Sequence edits to a minibinder against a bacterial four helix bundle protein

The target was a four helix bundle protein from bacteria, with the sequence: MFKGPEKSRIVQLADTLADKIWDEVIKWDYFAKNTLGMQIVDAADSIGANIVESLGRFHIREQIRFLHISRGSLWETKRWLNRALRRKLLATKKFEELTGIVENLAPQLNAFITKKHNDGV

The starting design was a 67-residue minibinder, with the sequence: MTKRQRDAIFALNFNYALRRLRSAKRHGGGSSLFARARRIFRRARPFASPSNYRRARRRFNRVLRSH

The predicted pose of the binder on its target:
């Protein structure tokens, strides 16, 4: 259970996205689970992990670096969601739900990066 | 599971591991970024013959140590 800064809505939202993606991937057939499934779960889990890594760094430049890596994982996750839809591994309704979370998370992550830049003056 | 399926799973995961490794190097490293690449590579082990895995490990390690 997170306490303090890791209670931030951005980490919680990132982990919610990752958990929902996990719930879908575990339903996939063996081949899909062990190909696209491994890649999307890794990418989704990395969003929150890199935000948390950022919070543990002393230097602002390092904090920003890990937030940029997190944003890269967010975009990678969106790419894999699109591929899962095209491969009929996600129903359209589920795809819209998950990408809706991505679209909610992206501006919050960008705002967090901007705040770190401002704090580092 | 067919040999073709197994080979495809290995190839996809090995190439993903190399991509993560090269990304970790571009970002200046950090033990967690290299650990992620190694974890992805190790997950692929069940899908390769011992000899193919040893060959892939040599390639992975060569990329890891290059500068």
């Amino acid at each position: 259970m997170f306490k303090g800064p890791e209670k931030s809505r951005i980490v919680q939202l990132a982990d919610t996205l990752a958990d929902k993606i996990w719930d879908e991937v575990i339903k996939w057939d063996y081949f899909a689970k062990n190909t696209l499934g491994m890649q999307i779960v890794d990418a989704a889990d990395s969003i929150g992990a890199n935000i948390v890594e950022s919070l543990g760094r002393f230097h602002i430049r390092e904090q920003i670096r890990f937030l940029h890596i997190s944003r890269g994982s967010l975009w990678e996750t969106k790419r894999w969601l699109n591929r899962a839809l095209r491969r009929k591994l996600l129903a359209t309704k589920k795809f819209e739900e998950l990408t809706g979370i991505v679209e909610n998370l992206a501006p919050q992550l960008n705002a967090f990066i901007t705040k770190k830049h401002n704090d580092g003056v | 599971m067919t040999k073709r399926q197994r080979d495809a799973i290995f190839a996809l995961n090995f190439n993903y591991a190399l991509r993560r490794l090269r990304s970790a190097k571009r970002h200046g490293g950090g033990s967690s970024l290299f650990a992620r690449a190694r974890r992805i590579f190790r997950r692929a082990r069940p899908f390769a013959s011992p000899s193919n895995y040893r060959r892939a490990r040599r390639r992975f390690n060569r990329v890891l140590r290059s500068h």

All structures and outcomes reported here were computed predictions, and no affinity was measured.

1. The first mutant carried R36K in helix 2 of the starting design, which served as the initial reference. Binder Arg36 had formed a salt bridge with target Asp42 and a hydrogen bond to target Ser46. With R36K, the binder was expected to bind less tightly, and the edit was dropped. The mutant could not be placed reliably on the target. Lysine keeps the charge, so the loss probably reflected the reach and hydrogen bonding of arginine's guanidinium group.

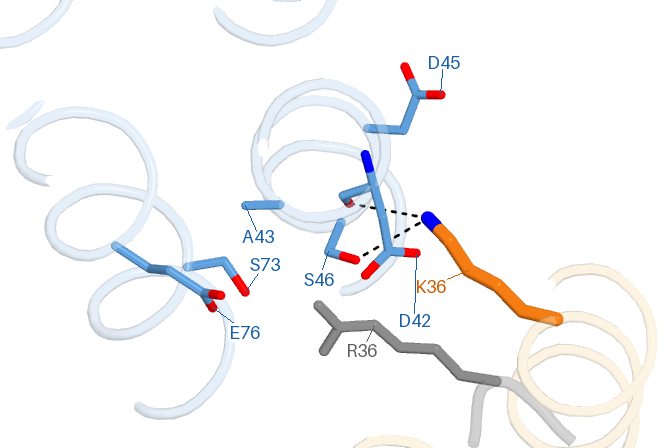
The R36K site with the old side chain in gray, the new one in orange, and target residues including Asp42 and Ser46 in blue. Dashes in these pictures mark polar contacts in a single prediction; the discussion ignores those that don't recur across predictions.

2. In L12S+G30L+R43F, the replaced Leu12 had rested against target Thr35 and Arg43 against target Met38, while Gly30, in a loop, had no lasting contact. Predicted affinity rose, and this mutant became the reference. Ser12 stayed against Thr35 and added a hydrogen bond to target Gln39, Leu30 reached target Phe66, and Phe43 lay on Met38. Binder Tyr16 traded its packing on target Glu76 for Met38, and binder Leu33 left Phe66. Both the hydrogen bond and the hydrophobic pairings may have helped, but no single edit could be credited.

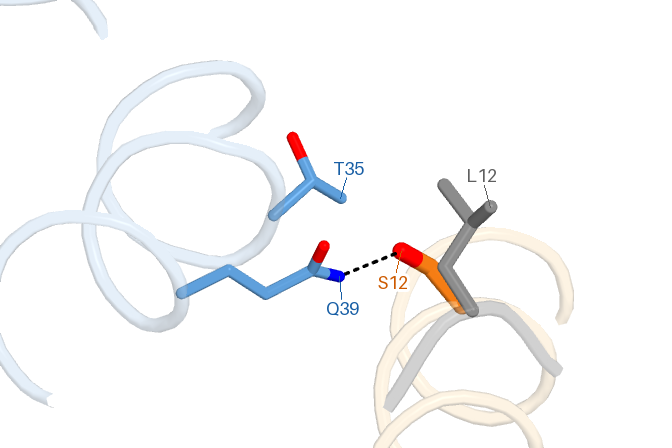
The L12S edit beside target Thr35 and Gln39.

3. N13M replaced a helix 1 asparagine that had hydrogen bonded to the backbone of target Asn34 and touched target Met38. The edit was expected to weaken binding greatly and was discarded. No dependable model of the complex emerged. Methionine lacks the amide that made the hydrogen bond, which suggested that this polar contact helped to position the helix.

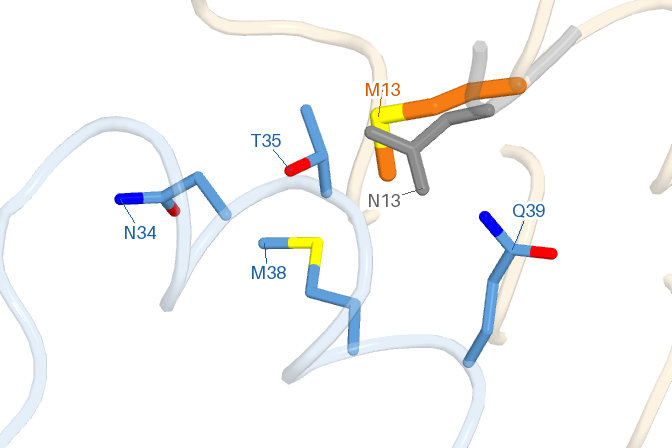
The N13M edit with target Asn34, Thr35, Met38 and Gln39.

4. S12Q lengthened the helix 1 serine that had touched target Thr35 and hydrogen bonded to target Gln39. The predicted verdict was an impaired binder, so Ser12 stayed. Gln12 still met Thr35, but its hydrogen bond to Gln39 came from the backbone, and binder Gln5 gained contact with target Phe31. The short serine hydroxyl was probably better placed for Gln39 than the longer, more flexible amide.

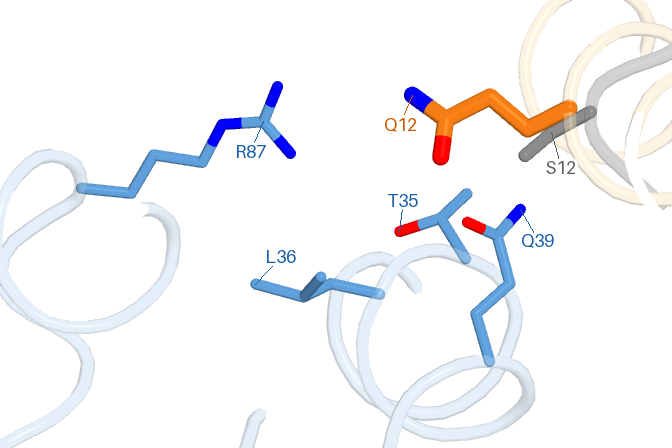
The S12Q edit with target Thr35, Leu36, Gln39 and Arg87.

5. S12R+N13L+F47M altered the serine bonded to target Gln39, the asparagine bonded to the backbone of target Asn34, and a loop phenylalanine lying against target Tyr30 and Asn34. With these edits, the binder was expected to bind far less tightly, and none was kept. The model gave no trustworthy binding arrangement. Removal of Asn13 was a plausible cause, given mutant 3, although the other edits may have contributed.

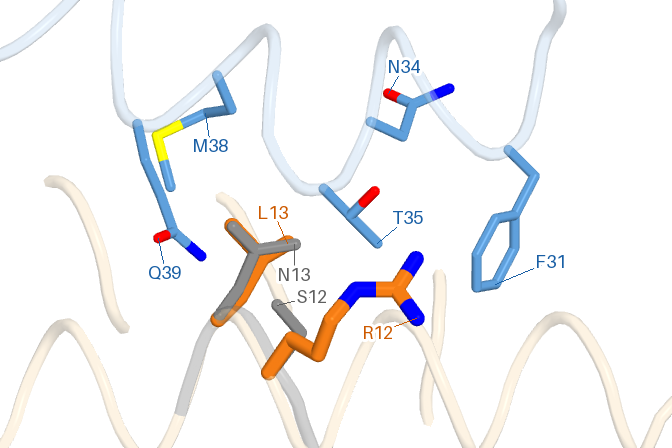
The N13L and S12R edits, overlaid on the reference pose, near target Asn34, Thr35 and Gln39.

6. L30F+F43W+F47I exchanged hydrophobic residues that had contacted the target at Phe66, at Met38, and at Tyr30 and Asn34, respectively. Computed affinity fell relative to the reference, which was retained. Phe30 spread across target Arg57, Glu62 and Phe66, and Trp43 remained on Met38, but Ile47 only grazed Tyr30. Binder Leu33 regained Phe66, while binder Ala8 lost target Phe31. Poorer packing around Tyr30 and Phe31 may have outweighed the added contacts, though the edits were not tested separately.

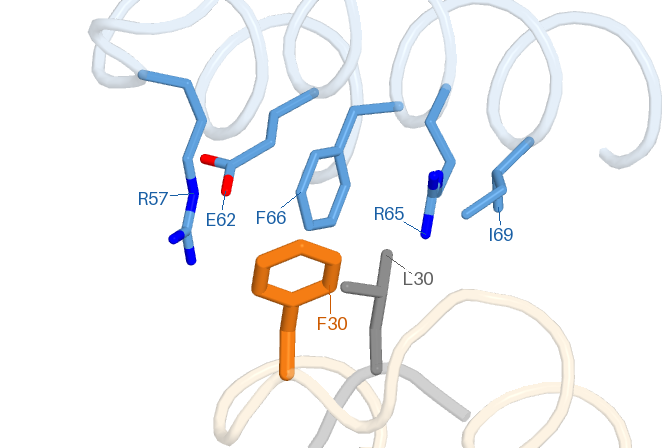
The L30F edit among target residues including Arg57, Glu62 and Phe66.

7. S12L+R36Y+F43P changed the serine facing target Thr35 and Gln39, the arginine engaging target Asp42 and Ser46, and the phenylalanine on target Met38. The combination was expected to weaken binding severely and was set aside. Its contacts could not be assigned with confidence. Leucine has no hydroxyl, tyrosine has no positive charge, and proline could distort helix 2, so any of the edits might have been responsible.

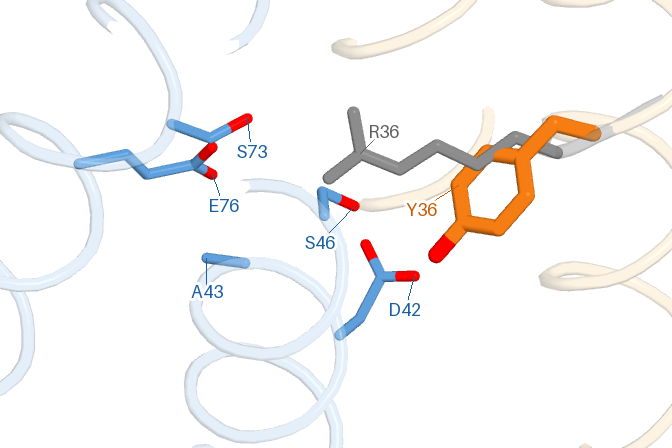
The R36Y edit, overlaid on the reference pose, near target Asp42, Ser46 and Glu76.

8. In A8M+H27W+R36K, helix 1 residues Ala8 and His27 had touched target Phe31 and Ile69, respectively, and Arg36 had engaged target Asp42 and Ser46. The prediction was an impaired binder, and the reference stood. Met8 kept Phe31, and Trp27 covered target Arg65, His68 and Ile69. Lys36 preserved the salt bridge but not the bond to Ser46. Binder Asn13 and Tyr16 also lost target Met38, and binder Phe47 lost target Asn34. R36K, already unfavorable alone, probably explained part of the decline.

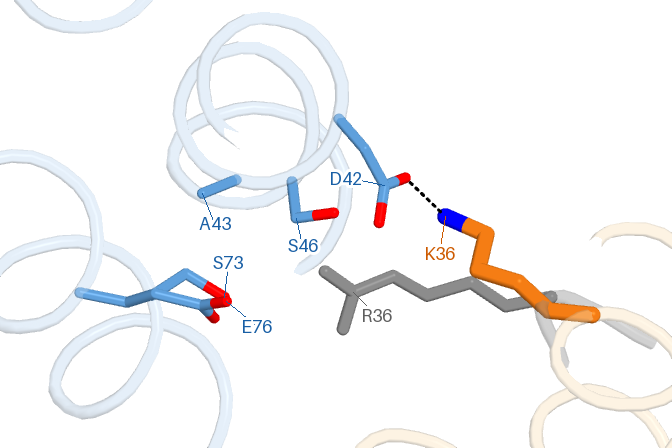
The R36K edit with target Asp42, Ala43, Ser46, Ser73 and Glu76.

9. R36H placed an imidazole where arginine had linked target Asp42 and Ser46. With R36H, the binder was expected to bind less tightly, so arginine was kept. His36 made a hydrogen bond to Asp42, without the salt bridge or the bond to Ser46. Histidine is shorter and largely neutral, and the result suggested that this site rewarded charge and reach together.

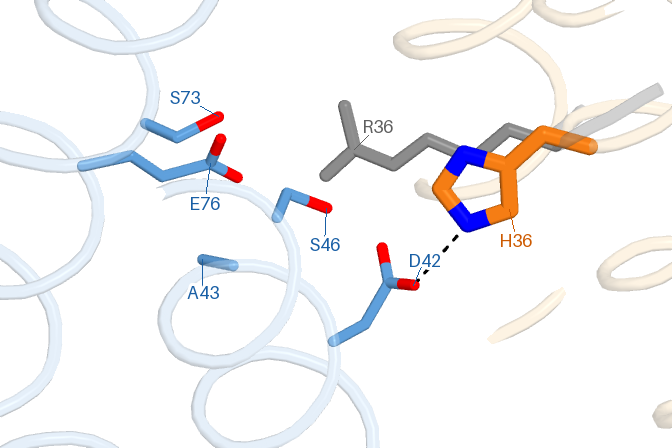
The R36H edit near target residues including Asp42 and Ser46.

10. L33Q introduced an amide in helix 2, where leucine had leaned on target Ile69. Predicted affinity rose sharply, and the mutant became the reference. Gln33 maintained the Ile69 contact and formed a hydrogen bond to target Asn50. In addition, binder Gln5 met target Phe31, and the backbone of binder Gly28 bonded to target Arg65. Glutamine appeared to suit this mixed surface because its methylene groups could pack while its amide reached a polar partner.

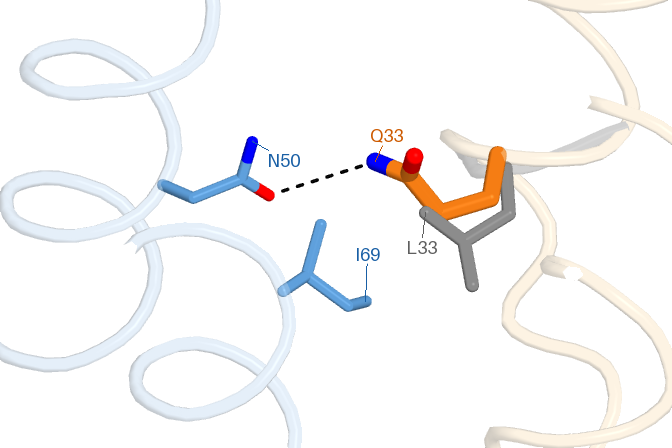
The L33Q edit beside target Asn50 and Ile69.

11. R26G removed a side chain near the end of helix 1 that had made no consistent contact with the target. The edit was expected to weaken binding and was not adopted. Gly26 likewise had no stable partner, so the contacts did not explain the result. Glycine's low helix propensity was one possible cause.

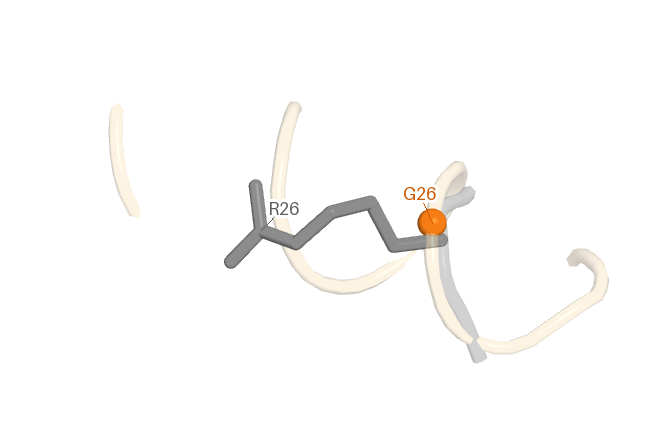
The R26G edit, with no target residue close enough to be drawn.

12. S31P changed the start of helix 2, where serine had no persistent target contact. The predicted verdict was a roughly equivalent binder, and the reference was unchanged. Pro31 also stayed off the target, and proline is often tolerated in the first turn of a helix. The contacts of binder Gln5 with target Phe31 and binder Gly28 with target Arg65 disappeared at no evident cost, which pointed to the Asn50 bond as the likelier source of the gain in mutant 10.

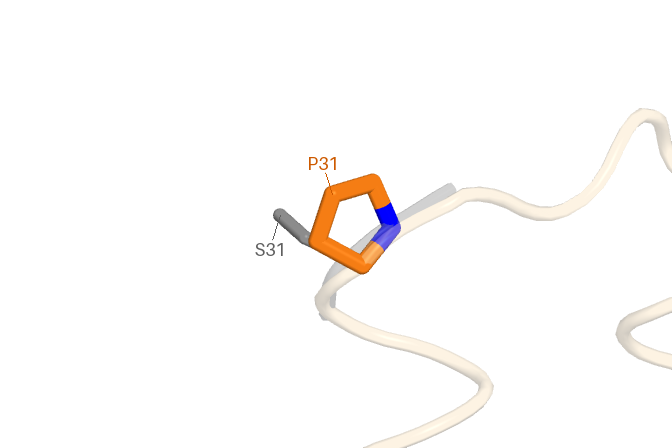
The S31P edit, with no target residue within drawing range.

13. In I9L+R19S+L30H, Ile9 had nestled among target Phe31, Asn34 and Thr35, Arg19 had formed a salt bridge with target Glu76, and Leu30 had lain against target Arg65 and Phe66. With these edits, the binder was expected to bind much less tightly, and all were rejected. No reliable complex was obtained. Reshaped packing and a lost charge pair on helix 1, together with a more polar loop, could each have contributed.

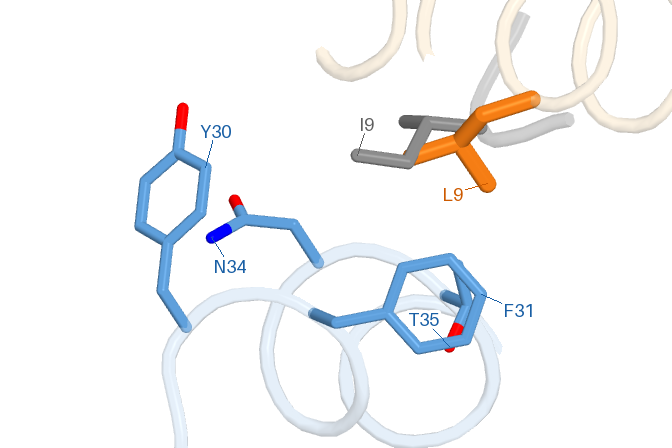
The I9L edit with target Tyr30, Phe31, Asn34 and Thr35.

14. M1W enlarged the binder's N-terminal residue, which had rested on target Tyr30. Modelled affinity fell relative to the reference, and Met1 was retained. Trp1 still contacted Tyr30, while binder Gln5 lost target Phe31. That loss had been tolerated in mutant 12, so the contacts offered no clear explanation.

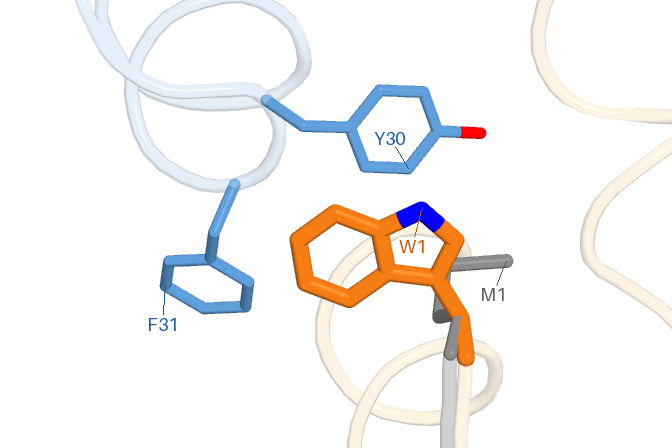
The M1W edit beside target Tyr30 and Phe31.

15. N61E added a negative charge to helix 3, at a position with no regular target contact. The edit was expected to leave binding about as it was and was not carried forward. Glu61 found no partner, and the backbone bond from binder Gly28 to target Arg65 again lapsed. The position was probably too remote from the interface to matter much.

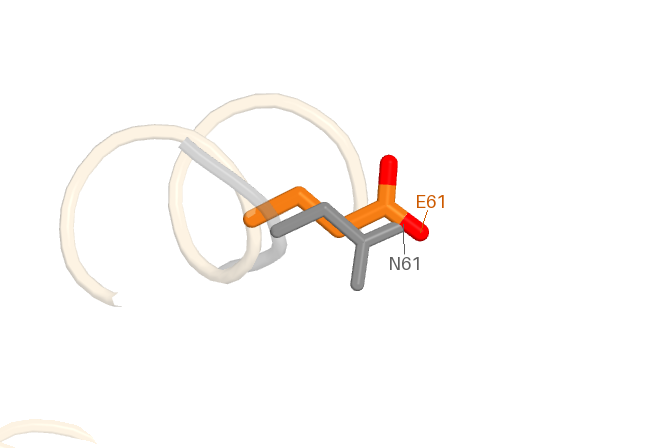
The N61E edit, with no target residue near enough to appear.

16. K3R+R6K+S66A exchanged basic residues early in helix 1 and replaced a serine near the C terminus, none of which had steadily touched the target. The prediction was an essentially equivalent binder, and the reference was kept. The new side chains also remained unengaged, although binder Asn13 gained a hydrogen bond to target Gln39. These conservative edits outside the interface apparently had little effect.

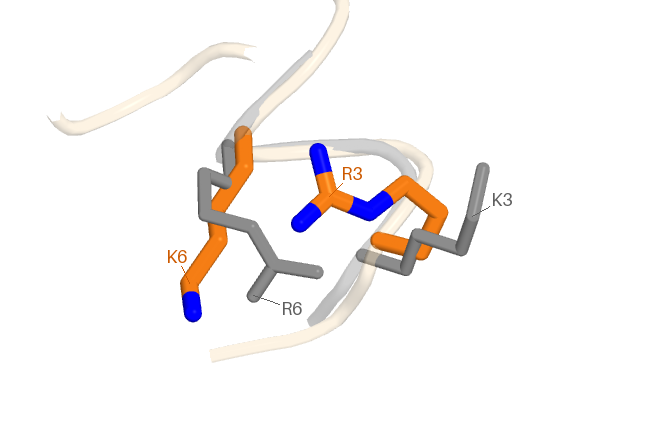
The K3R and R6K edits, with no target residue close enough to be shown.

The best design overall was mutant 10, which carried L12S+G30L+L33Q+R43F relative to the start. Its interface was modelled with confidence, and it was predicted to bind far better than the starting design. Its sequence was: MTKRQRDAIFASNFNYALRRLRSAKRHGGLSSQFARARRIFRFARPFASPSNYRRARRRFNRVLRSH

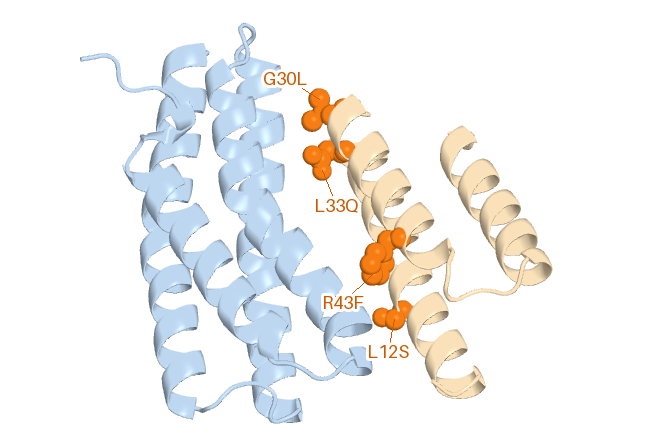
The whole final complex, with the target in pale blue, the binder in pale orange, and the side chains that differ from the start as orange spheres.

Taken together, the predictions favored well-placed polar side chains in the middle of the interface. The clearest cases were binder Asn13 for the backbone of target Asn34, binder Gln33 for target Asn50 and Ile69, and binder Arg36 for target Asp42 and Ser46. At binder position 12, a small hydroxyl facing target Gln39 was preferred to a longer amide. The final model also paired binder Tyr16 with target Met38, Gln39 and Asp42, and binder Arg19 and Arg20 with target Glu76, although these positions were never tested alone.

Around these polar contacts, the favored design used hydrophobic side chains: binder Met1 and Phe47 on target Tyr30, binder Ala8 and Ile9 on target Phe31, binder Phe43 on target Met38, and binder Leu30 on target Arg65 and Phe66. No mutant that enlarged these residues was predicted to bind better, even when it touched more of the target. The predictions also argued against a nonpolar residue at binder position 13, lysine or histidine at 36, and glycine at 26, whereas the edits tried at 3, 6, 31, 61 and 66 made little difference.